Side-chain changes in a minibinder directed at an actinomycete PPM-type phosphatase domain

The target was a PPM-type phosphatase domain from an actinomycete protein. The site lay where a target helix ran alongside several strands and their adjoining loops. A 76-residue minibinder approached it with its first helix, a connecting loop and the beginning of its second helix. All structures and effects on binding were computed, and none was tested experimentally.

Target sequence: MTVTADGRTHVGLVRKRNEDAHLVGRHLLAVADGLGGHVAGDVASSTAIDAVRAFDRPIAPADLAVHLGRAVAAANDALLEVTSARPECAGMGTTLVGLAWAGNIAIVVNIGDSRAYLLRGGELRQISEDHVYGNLVGGAERVPELPGRLSRFLDGRRDGRSPDLVPLVVLPGDRLLLCSDGLSNPVPDGTIAAALGRPARAGDVAERLVALALERGGPDNVTVVVADVE

Starting binder sequence: SDFNVMLRILAESRGGKVKFTDDQFEIFKELGKKDFEENKDKYKKAGLDLDEVEKMLNSDDKDEMIELAIEVYANQ

Modelled complex:
């Protein structure tokens, strides 16, 4: 299987700083959505992406899960190193959604509420499950605003914050999307599906998806990575 | 085989971290059924009851199916 990918990022129309980061590697794709006050969010997302870049290399299909687990651990360790050296970054964190593949097996890794989607046969499905309290805690709707709040993200702590791993058998013609919530919050799934379904190159689709988020007010940083399985 | 690759992924990731979508779970079951039908001697050598293996491969219980898959990998 050959995977061709491209990505786009934009600060949006409301935020002053882009706290998203992404990787379009030869063997690894990722999106990170940084959390924290002042510059800490962009430090967090860029630190995580820089750490996982070392894992952008070919790997045997059966080693994919261990490989991605090590990449996430390395990102988490890098965050710890920064917060230990720079106390002003304390409390910073980031989401991370990634994709690695070998043969016709792919694995999505996810921690946080950034998302992975699969378009297959014209049908869009979310592959990742958002790490928000609404998905974790029964009765979360009884506390205002709690259902949408992040329940898990990378912040350097080693307290059992495991990512989700979603294995896939991929087929030629599959299109995958990794994105920050700057896309998925303002843009309806049907509109995302229509953009992904266009017979266009990954980069043109990525550019269109960012434009759709901006057309809906650009309320947050928006980052997308589109991958084609051939 | 793709089933054997998926088995190793499950065994090394401790099934609690691995999440199948519904459609990927059905694909995994189909791969497992084909592997079982073509390689019954492998399953018998692993000490598994062939009737129980077939029952589990037809189950809708993801946890049972994953447990069986991990046990088969561990005995290879």
């Amino acid at each position: 299987m050959t995977v061709t990918a491209d990505g786009r990022t934009h600060v949006g129309l409301v935020r002053k700083r882009n706290e998203d980061a992404h990787l379009v590697g030869r063997h690894l794709l990722a999106v990170a959505d940084g959390l924290g006050g002042h510059v800490a969010g962009d430090v967090a997302s860029s630190t995580a992406i820089d750490a996982v870049r070392a894992f952008d290399r070919p790997i045997a299909p059966a080693d994919l899960a261990v490989h991605l687990g090590r990449a996430v651990a390395a990102a988490n360790d890098a965050l710890l190193e920064v917060t230990s050296a720079r106390p002003e970054c304390a409390g910073m964190g980031t989401t991370l959604v990634g994709l690695a593949w070998a043969g016709n097996i792919a694995i999505v890794v996810n921690i946080g509420d950034s998302r992975a989607y699969l378009l297959r046969g014209g049908e869009l499905r979310q592959i990742s499950e958002d790490h928000v309290y609404g998905n974790l805690v029964g009765g979360a709707e009884r506390v205002p605003e709690l259902p949408g709040r992040l329940s898990r993200f990378l912040d350097g702590r080693r307290d059992g914050r495991s990512p989700d791993l979603v294995p896939l058998v991929v087929l030629p013609g599959d299109r995958l999307l990794l994105c920050s919530d700057g896309l998925s919050n303002p843009v309806p799934d049907g509109t995302i599906a229509a953009a992904l379904g266009r017979p266009a190159r990954a980069g043109d689709v990525a550019e269109r998806l960012v434009a759709l988020a901006l057309e809906r007010g650009g309320p947050d940083n928006v980052t997308v990575v589109v991958a084609d399985v051939e | 085989s793709d089933f054997n690759v998926m088995l190793r992924i499950l065994a090394e990731s401790r099934g609690g971290k691995v999440k199948f979508t519904d459609d990927q779970f059905e694909i995994f079951k189909e791969l497992g059924k084909k592997d079982f039908e073509e390689n019954k001697d492998k399953y018998k050598k692993a000490g598994l009851d062939l009737d129980e293996v077939e029952k589990m491969l037809n189950s809708d219980d993801k946890d049972e199916m994953i447990e069986l898959a991990i046990e088969v990998y561990a005995n290879q």

Each mutant was made from, and compared with, the running best, initially the starting binder. In what follows, residues numbered 40 or lower belong to the binder, and those with higher numbers belong to the target.

The first mutant, Ile9→Val, shortened a first-helix side chain that rested against target Ile107. Scoring suggested poorer binding, and the change was dropped. The mutant could not be placed reliably on the target, so its contacts were unknown. Valine has one carbon fewer and may have fallen short of the nonpolar surface that isoleucine reached.

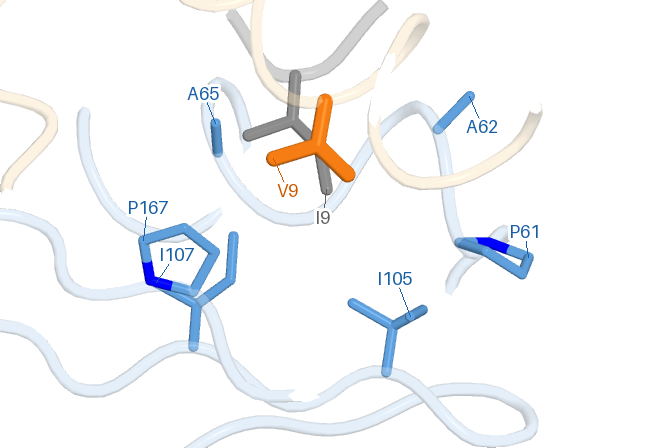
Ile9→Val near target Ala65, Ile105 and Ile107, with the old side chain gray, the new one orange and target residues blue. The close-ups each come from a single predicted structure, whose polar contacts are dashed; only those that persist from model to model count as bonds in the text.

Asp2→Tyr/Arg8→Val/Val18→Thr altered the first helix and the loop. Asp2 had hydrogen-bonded to target Asn104 and touched Ile105, Arg8 had met Ala62 and formed a salt bridge with Asp63, and Val18 had contacted Pro167. This form was predicted to grip the target much less tightly and was discarded. No dependable binding geometry emerged. Valine could not have kept the salt bridge, but the three changes could not be weighed separately.

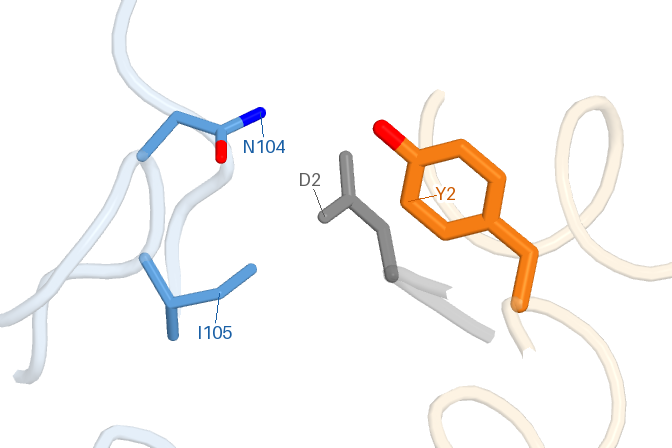
Asp2→Tyr beside target Asn104 and Ile105, with the two designs superimposed.

Gly16→Phe added an aromatic side chain at a loop position that had made no consistent contact with the target. The modeled interface was far more stable, and this mutant became the running best. The ring lay against target Leu68, Gly69, Val109, Pro163 and Leu165, between the helix and the strands. Burial of this nonpolar patch probably outweighed the accompanying costs: Val18 drew back from Pro167, Lys19 lost its salt bridge to Asp164, and Lys17 came near the similarly charged Arg152.

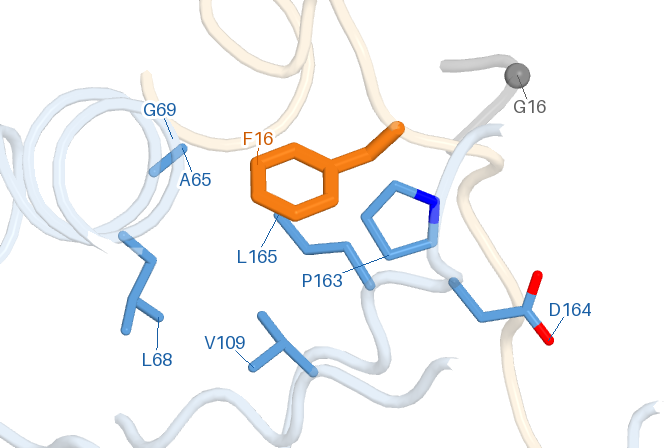
Gly16→Phe among target Leu68, Gly69, Val109, Pro163 and Leu165, with the two designs superimposed.

Asp2→Tyr/Ser13→Phe/Val18→Trp introduced three aromatic residues. Asp2 had engaged target Asn104 and Ile105, while in the loop Ser13 had only grazed Ala65 and Leu165, and Val18 had skimmed Leu165 and Pro167. Due to these changes, the predicted interaction was severely undermined, and none was kept. The mutant's position on the target was uncertain. The rings may have crowded the interface, although no single one could be blamed.

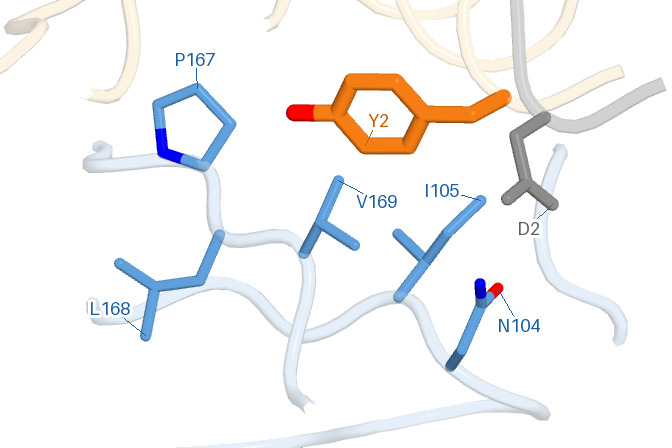
Asp2→Tyr with target Asn104, Ile105 and Pro167.

Arg8→Glu/Thr21→Pro/Gln24→Asp spanned both helices and the loop. Arg8 had touched target Ala62 and paired with Asp63, Thr21 had leaned on Ile127, and Gln24 had contacted Leu168 and hydrogen-bonded to the Val169 backbone. Scoring suggested much poorer binding, so the running best stood. Asp24 kept the glutamine's contacts and added a salt bridge to Arg125, but Glu8 lost the pairing with Asp63, and Pro21 met Val166 instead of Ile127. The charge reversal and the stiffened loop were both plausible liabilities.

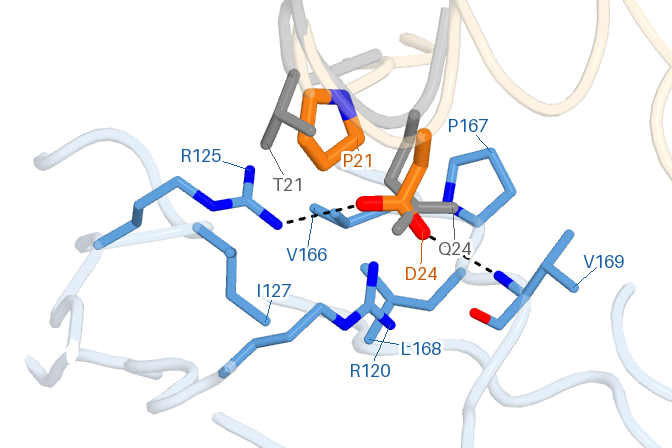
Gln24→Asp and Thr21→Pro near target Arg125, Ile127, Val166, Leu168 and Val169.

Phe16→Gly/Lys17→Glu/Thr21→Ile changed only the loop. Phe16 had covered the nonpolar patch, Lys17 had sat near target Arg152 while making backbone hydrogen bonds to Pro163 and Leu165, and Thr21 had touched Ile127. This form was expected to hold the target far less tightly and was set aside. Gly16 merely brushed Ser162. Glu17 kept the Leu165 bond, lost that to Pro163 and lay near the acidic Asp164, while Ile21 reached both Ile127 and Leu168. Given the earlier effect of adding the ring alone, its removal was the likeliest cause.

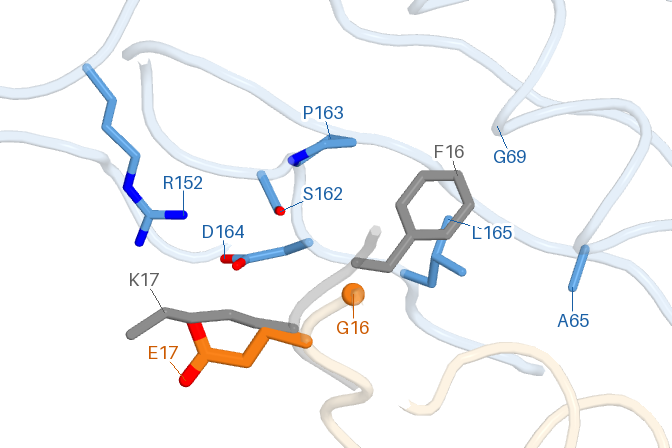
Phe16→Gly and Lys17→Glu near target Arg152, Ser162, Pro163, Asp164 and Leu165.

In Glu12→Gln/Phe20→Leu/Ile27→Met, the first-helix Glu12 had touched target Val66 near the like-charged Asp63, the loop's Phe20 had rested on Pro167, and the second-helix Ile27 had met Val169. The computed interface was much less stable, and the mutant was not retained. Leu20 and Met27 kept the same partners, but Gln12 made only glancing contacts. The Arg8 salt bridge to Asp63 and a contact between Asp23 and target Arg125 also disappeared. Several small losses of fit may have added up.

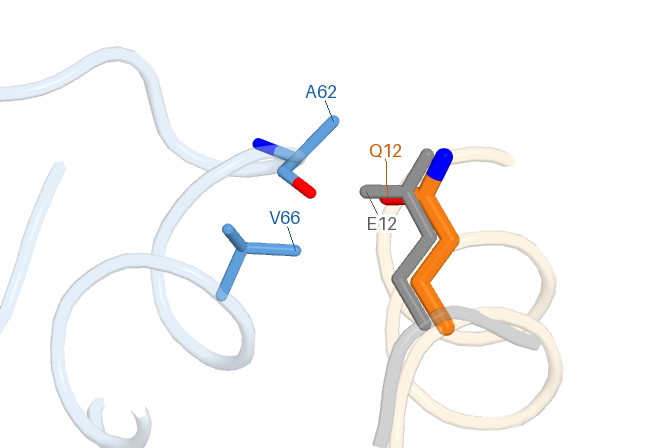
Glu12→Gln beside target Ala62 and Val66.

Glu12→Asp/Lys40→Arg preserved both charges. Glu12 had lain against target Val66 and near Asp63, whereas Lys40, in the second helix, had no regular target partner. The predicted interaction was essentially undisturbed, and the running best remained. Asp12 still touched Val66 and was no longer close to Asp63, while Arg40 made no lasting contact. The nearby negative charges had apparently cost little.

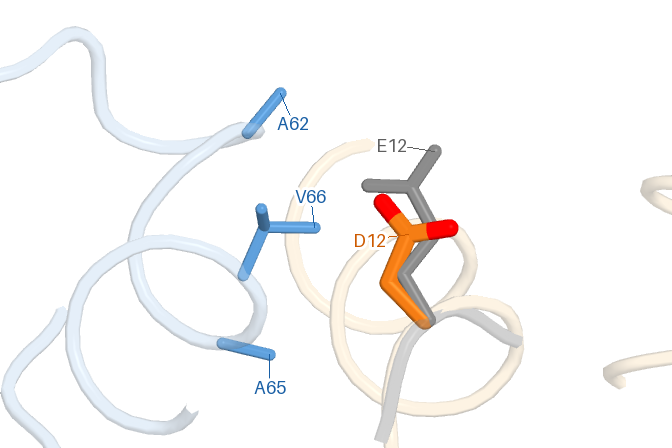
Glu12→Asp with target Ala62, Ala65 and Val66.

Ile9→Gly/Phe16→Gln replaced the side chains that had contacted target Ile107 and the patch around Leu68 and Leu165. Scoring suggested far poorer binding, and both changes were dropped. Modeling gave no trustworthy arrangement of the complex. Glycine offers no side chain and tends to destabilize helices, and a polar amide would be expected to suit the patch poorly, so either change could have contributed.

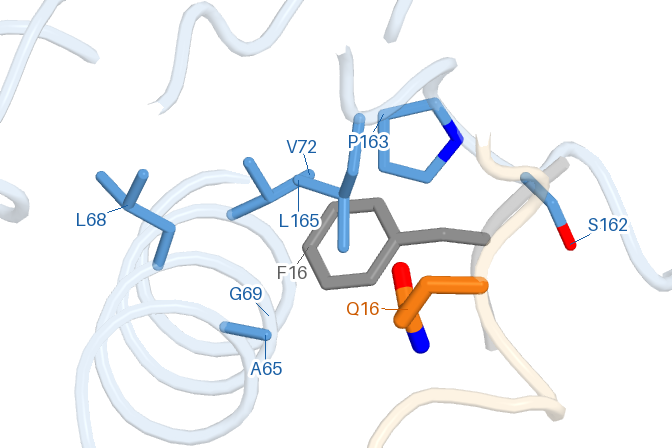
Phe16→Gln among target Leu68, Gly69, Val72, Pro163 and Leu165.

The next mutant was Arg8→Lys/Ser13→Ala/Lys17→Glu. Arg8 had engaged target Ala62 and Asp63, Ser13 had lightly touched Ala65 and Leu165, and Lys17 had bonded through its backbone to Pro163 and Leu165 while lying near Arg152. This form was predicted to grip the target more tightly and became the running best. Lys8 and Ala13 preserved the earlier contacts, and Val5 gained one with Ala62. Glu17 kept its backbone bonds and formed a salt bridge with Arg152, despite the nearby Asp164. Turning repulsion into attraction was a plausible source of the gain, though the change was not isolated. Glu17 had not made this bridge in the mutant lacking Phe16, suggesting that the ring helped position the loop.

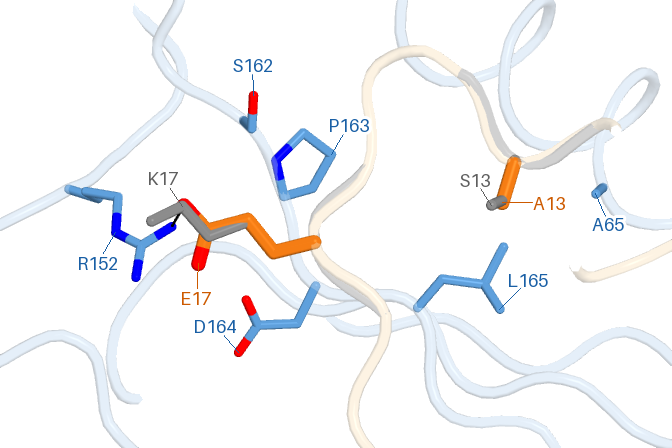
Lys17→Glu and Ser13→Ala near target Ala65, Arg152, Pro163, Asp164 and Leu165.

Asp23→Glu lengthened a second-helix side chain that had lain against target Arg125 and formed a salt bridge with it. The modeled interface was about as stable as before, and Asp23 was retained. Glu23 paired with Arg120 instead, apparently exchanging one salt bridge for another of similar value.

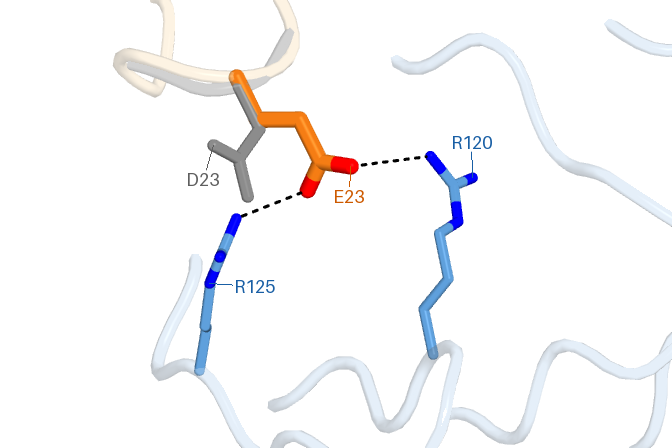
Asp23→Glu with target Arg120 and Arg125.

Leu10→Asp/Phe16→Ser made two nonpolar positions polar. Leu10, in the first helix, had only just reached target Pro167, while Phe16 had occupied the patch between helix and strands. Due to these changes, the computed interaction was greatly undermined, and the mutant was discarded. Its placement was unresolved. Serine was presumably too small and polar to replace the ring, and the charge at position 10 may have added to the loss.

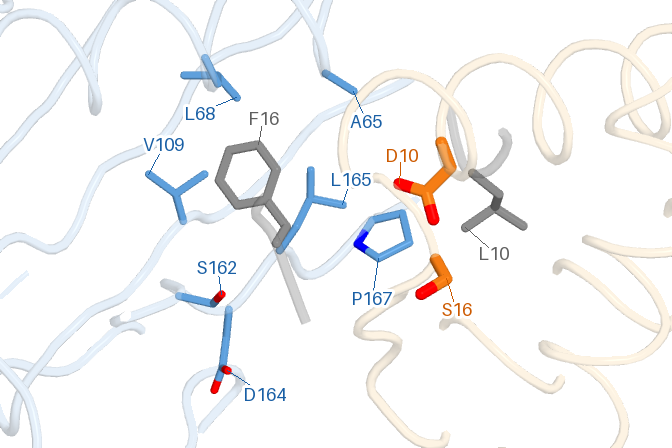
Phe16→Ser and Leu10→Asp near target Leu68, Val109, Leu165 and Pro167, with the two designs superimposed.

In Met6→Tyr/Glu17→Trp/Val18→Met, the first-helix Met6 had contacted target Ile105 and Pro167, Glu17 had supplied the Arg152 salt bridge and backbone bonds, and Val18 had grazed Leu165 and Pro167. Scoring suggested much weaker binding, and the running best was unchanged. No reliable complex was obtained. Tryptophan could not have formed the salt bridge, and the added bulk may have disturbed the loop's pairing with the target strand.

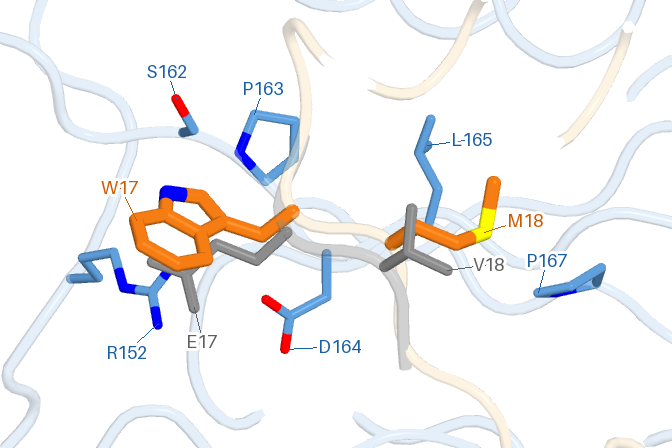
Glu17→Trp and Val18→Met near target Arg152, Asp164, Leu165 and Pro167.

Met6→Ile/Leu10→Ile changed neighboring turns of the first helix. Met6 had rested on target Ile105 and Pro167, and Leu10 had made marginal contact with Pro167. This form was expected to grip the target more tightly and became the running best. Ile6 kept both partners, while Ile10 had no persistent target contact. Elsewhere, Ile9 gained Ala65 and Phe16 gained Val72, although Val5 lost Ala62. The branched side chains may have subtly reseated the helix and loop, but their individual effects were not separated.

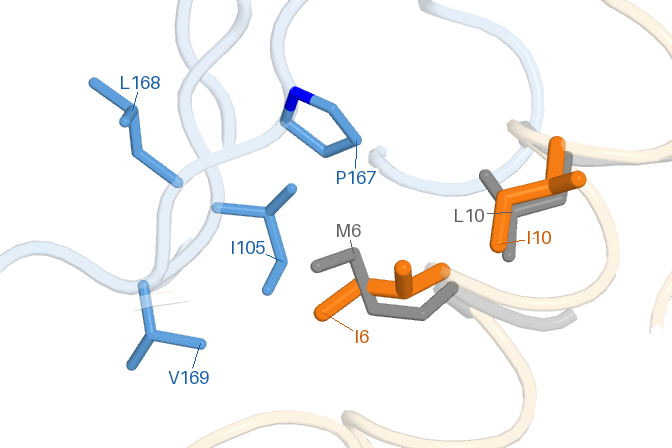
Met6→Ile and Leu10→Ile near target Ile105 and Pro167.

Lys8→Pro replaced the first-helix residue that touched target Ala62 and paired with Asp63. The predicted interface was far less stable, and Lys8 was kept. Pro8 still met Ala62, but the salt bridge was gone, as were the contacts of Ile6 with Pro167 and Phe16 with Val72. Proline lacks a backbone amide hydrogen and probably distorted the helix as well as removing the charge.

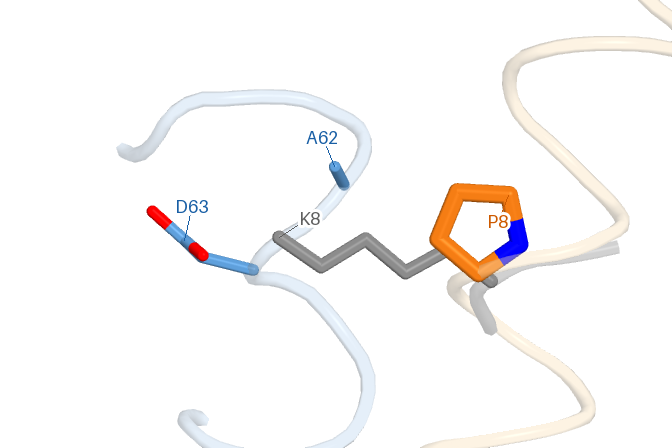
Lys8→Pro beside target Ala62 and Asp63.

Phe16→Tyr/Val18→Trp/Phe20→Tyr enlarged three loop residues. Phe16 had filled the nonpolar patch, now including target Val72, Val18 had brushed Leu165 and Pro167, and Phe20 had lain on Pro167. Due to these changes, the modeled interaction was strongly undermined, and they were dropped. The mutant could not be positioned with any certainty. A buried hydroxyl at position 16 or crowding by Trp18 might have been responsible, but neither was examined alone.

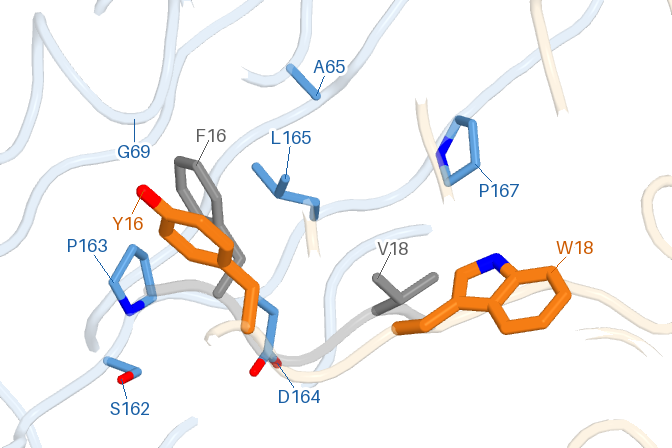
Phe16→Tyr and Val18→Trp near target Gly69, Pro163, Leu165 and Pro167.

The best design overall was therefore Met6→Ile/Arg8→Lys/Leu10→Ile/Ser13→Ala/Gly16→Phe/Lys17→Glu. It was predicted to bind far better than the starting binder, and its interface was modeled with confidence.

Final binder sequence: SDFNVILKIIAEARGFEVKFTDDQFEIFKELGKKDFEENKDKYKKAGLDLDEVEKMLNSDDKDEMIELAIEVYANQ

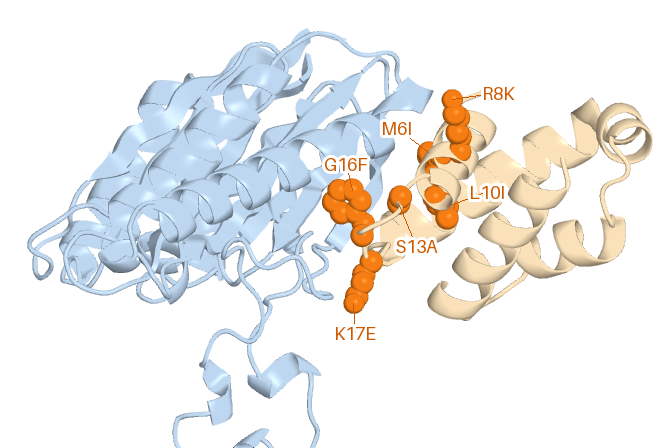
The final complex, with the target pale blue, the binder pale orange and side chains that differ from the start shown as orange spheres.

Above all, the predictions favored phenylalanine at binder position 16, against target Leu68, Gly69, Val72, Val109, Pro163 and Leu165. They also favored an intact first helix presenting aliphatic side chains: Val5 toward Pro61 and Ile105, Ile6 toward Ile105 and Pro167, and Ile9 toward Ala65 and Ile107. In the preferred loop, the backbones of residues 17 and 19 hydrogen-bonded along target Pro163 to Leu165, while Phe20 and Thr21 covered Pro167 and Ile127. Gln24 and Ile27 continued the interface onto Leu168 and Val169. Around these contacts, the models favored complementary charges: a basic residue at 8 for Asp63, glutamate at 17 for Arg152, Lys19 for Glu129, and either acidic residue at 23 for Arg125 or Arg120.

The predictions argued against shortening Ile9 or placing proline at position 8. With less certainty, because the changes came in combination, they also disfavored small or polar replacements for Phe16, loss of the positive charge at 8, tyrosine at 2 or 6, and bulkier residues at 13, 17 and 18.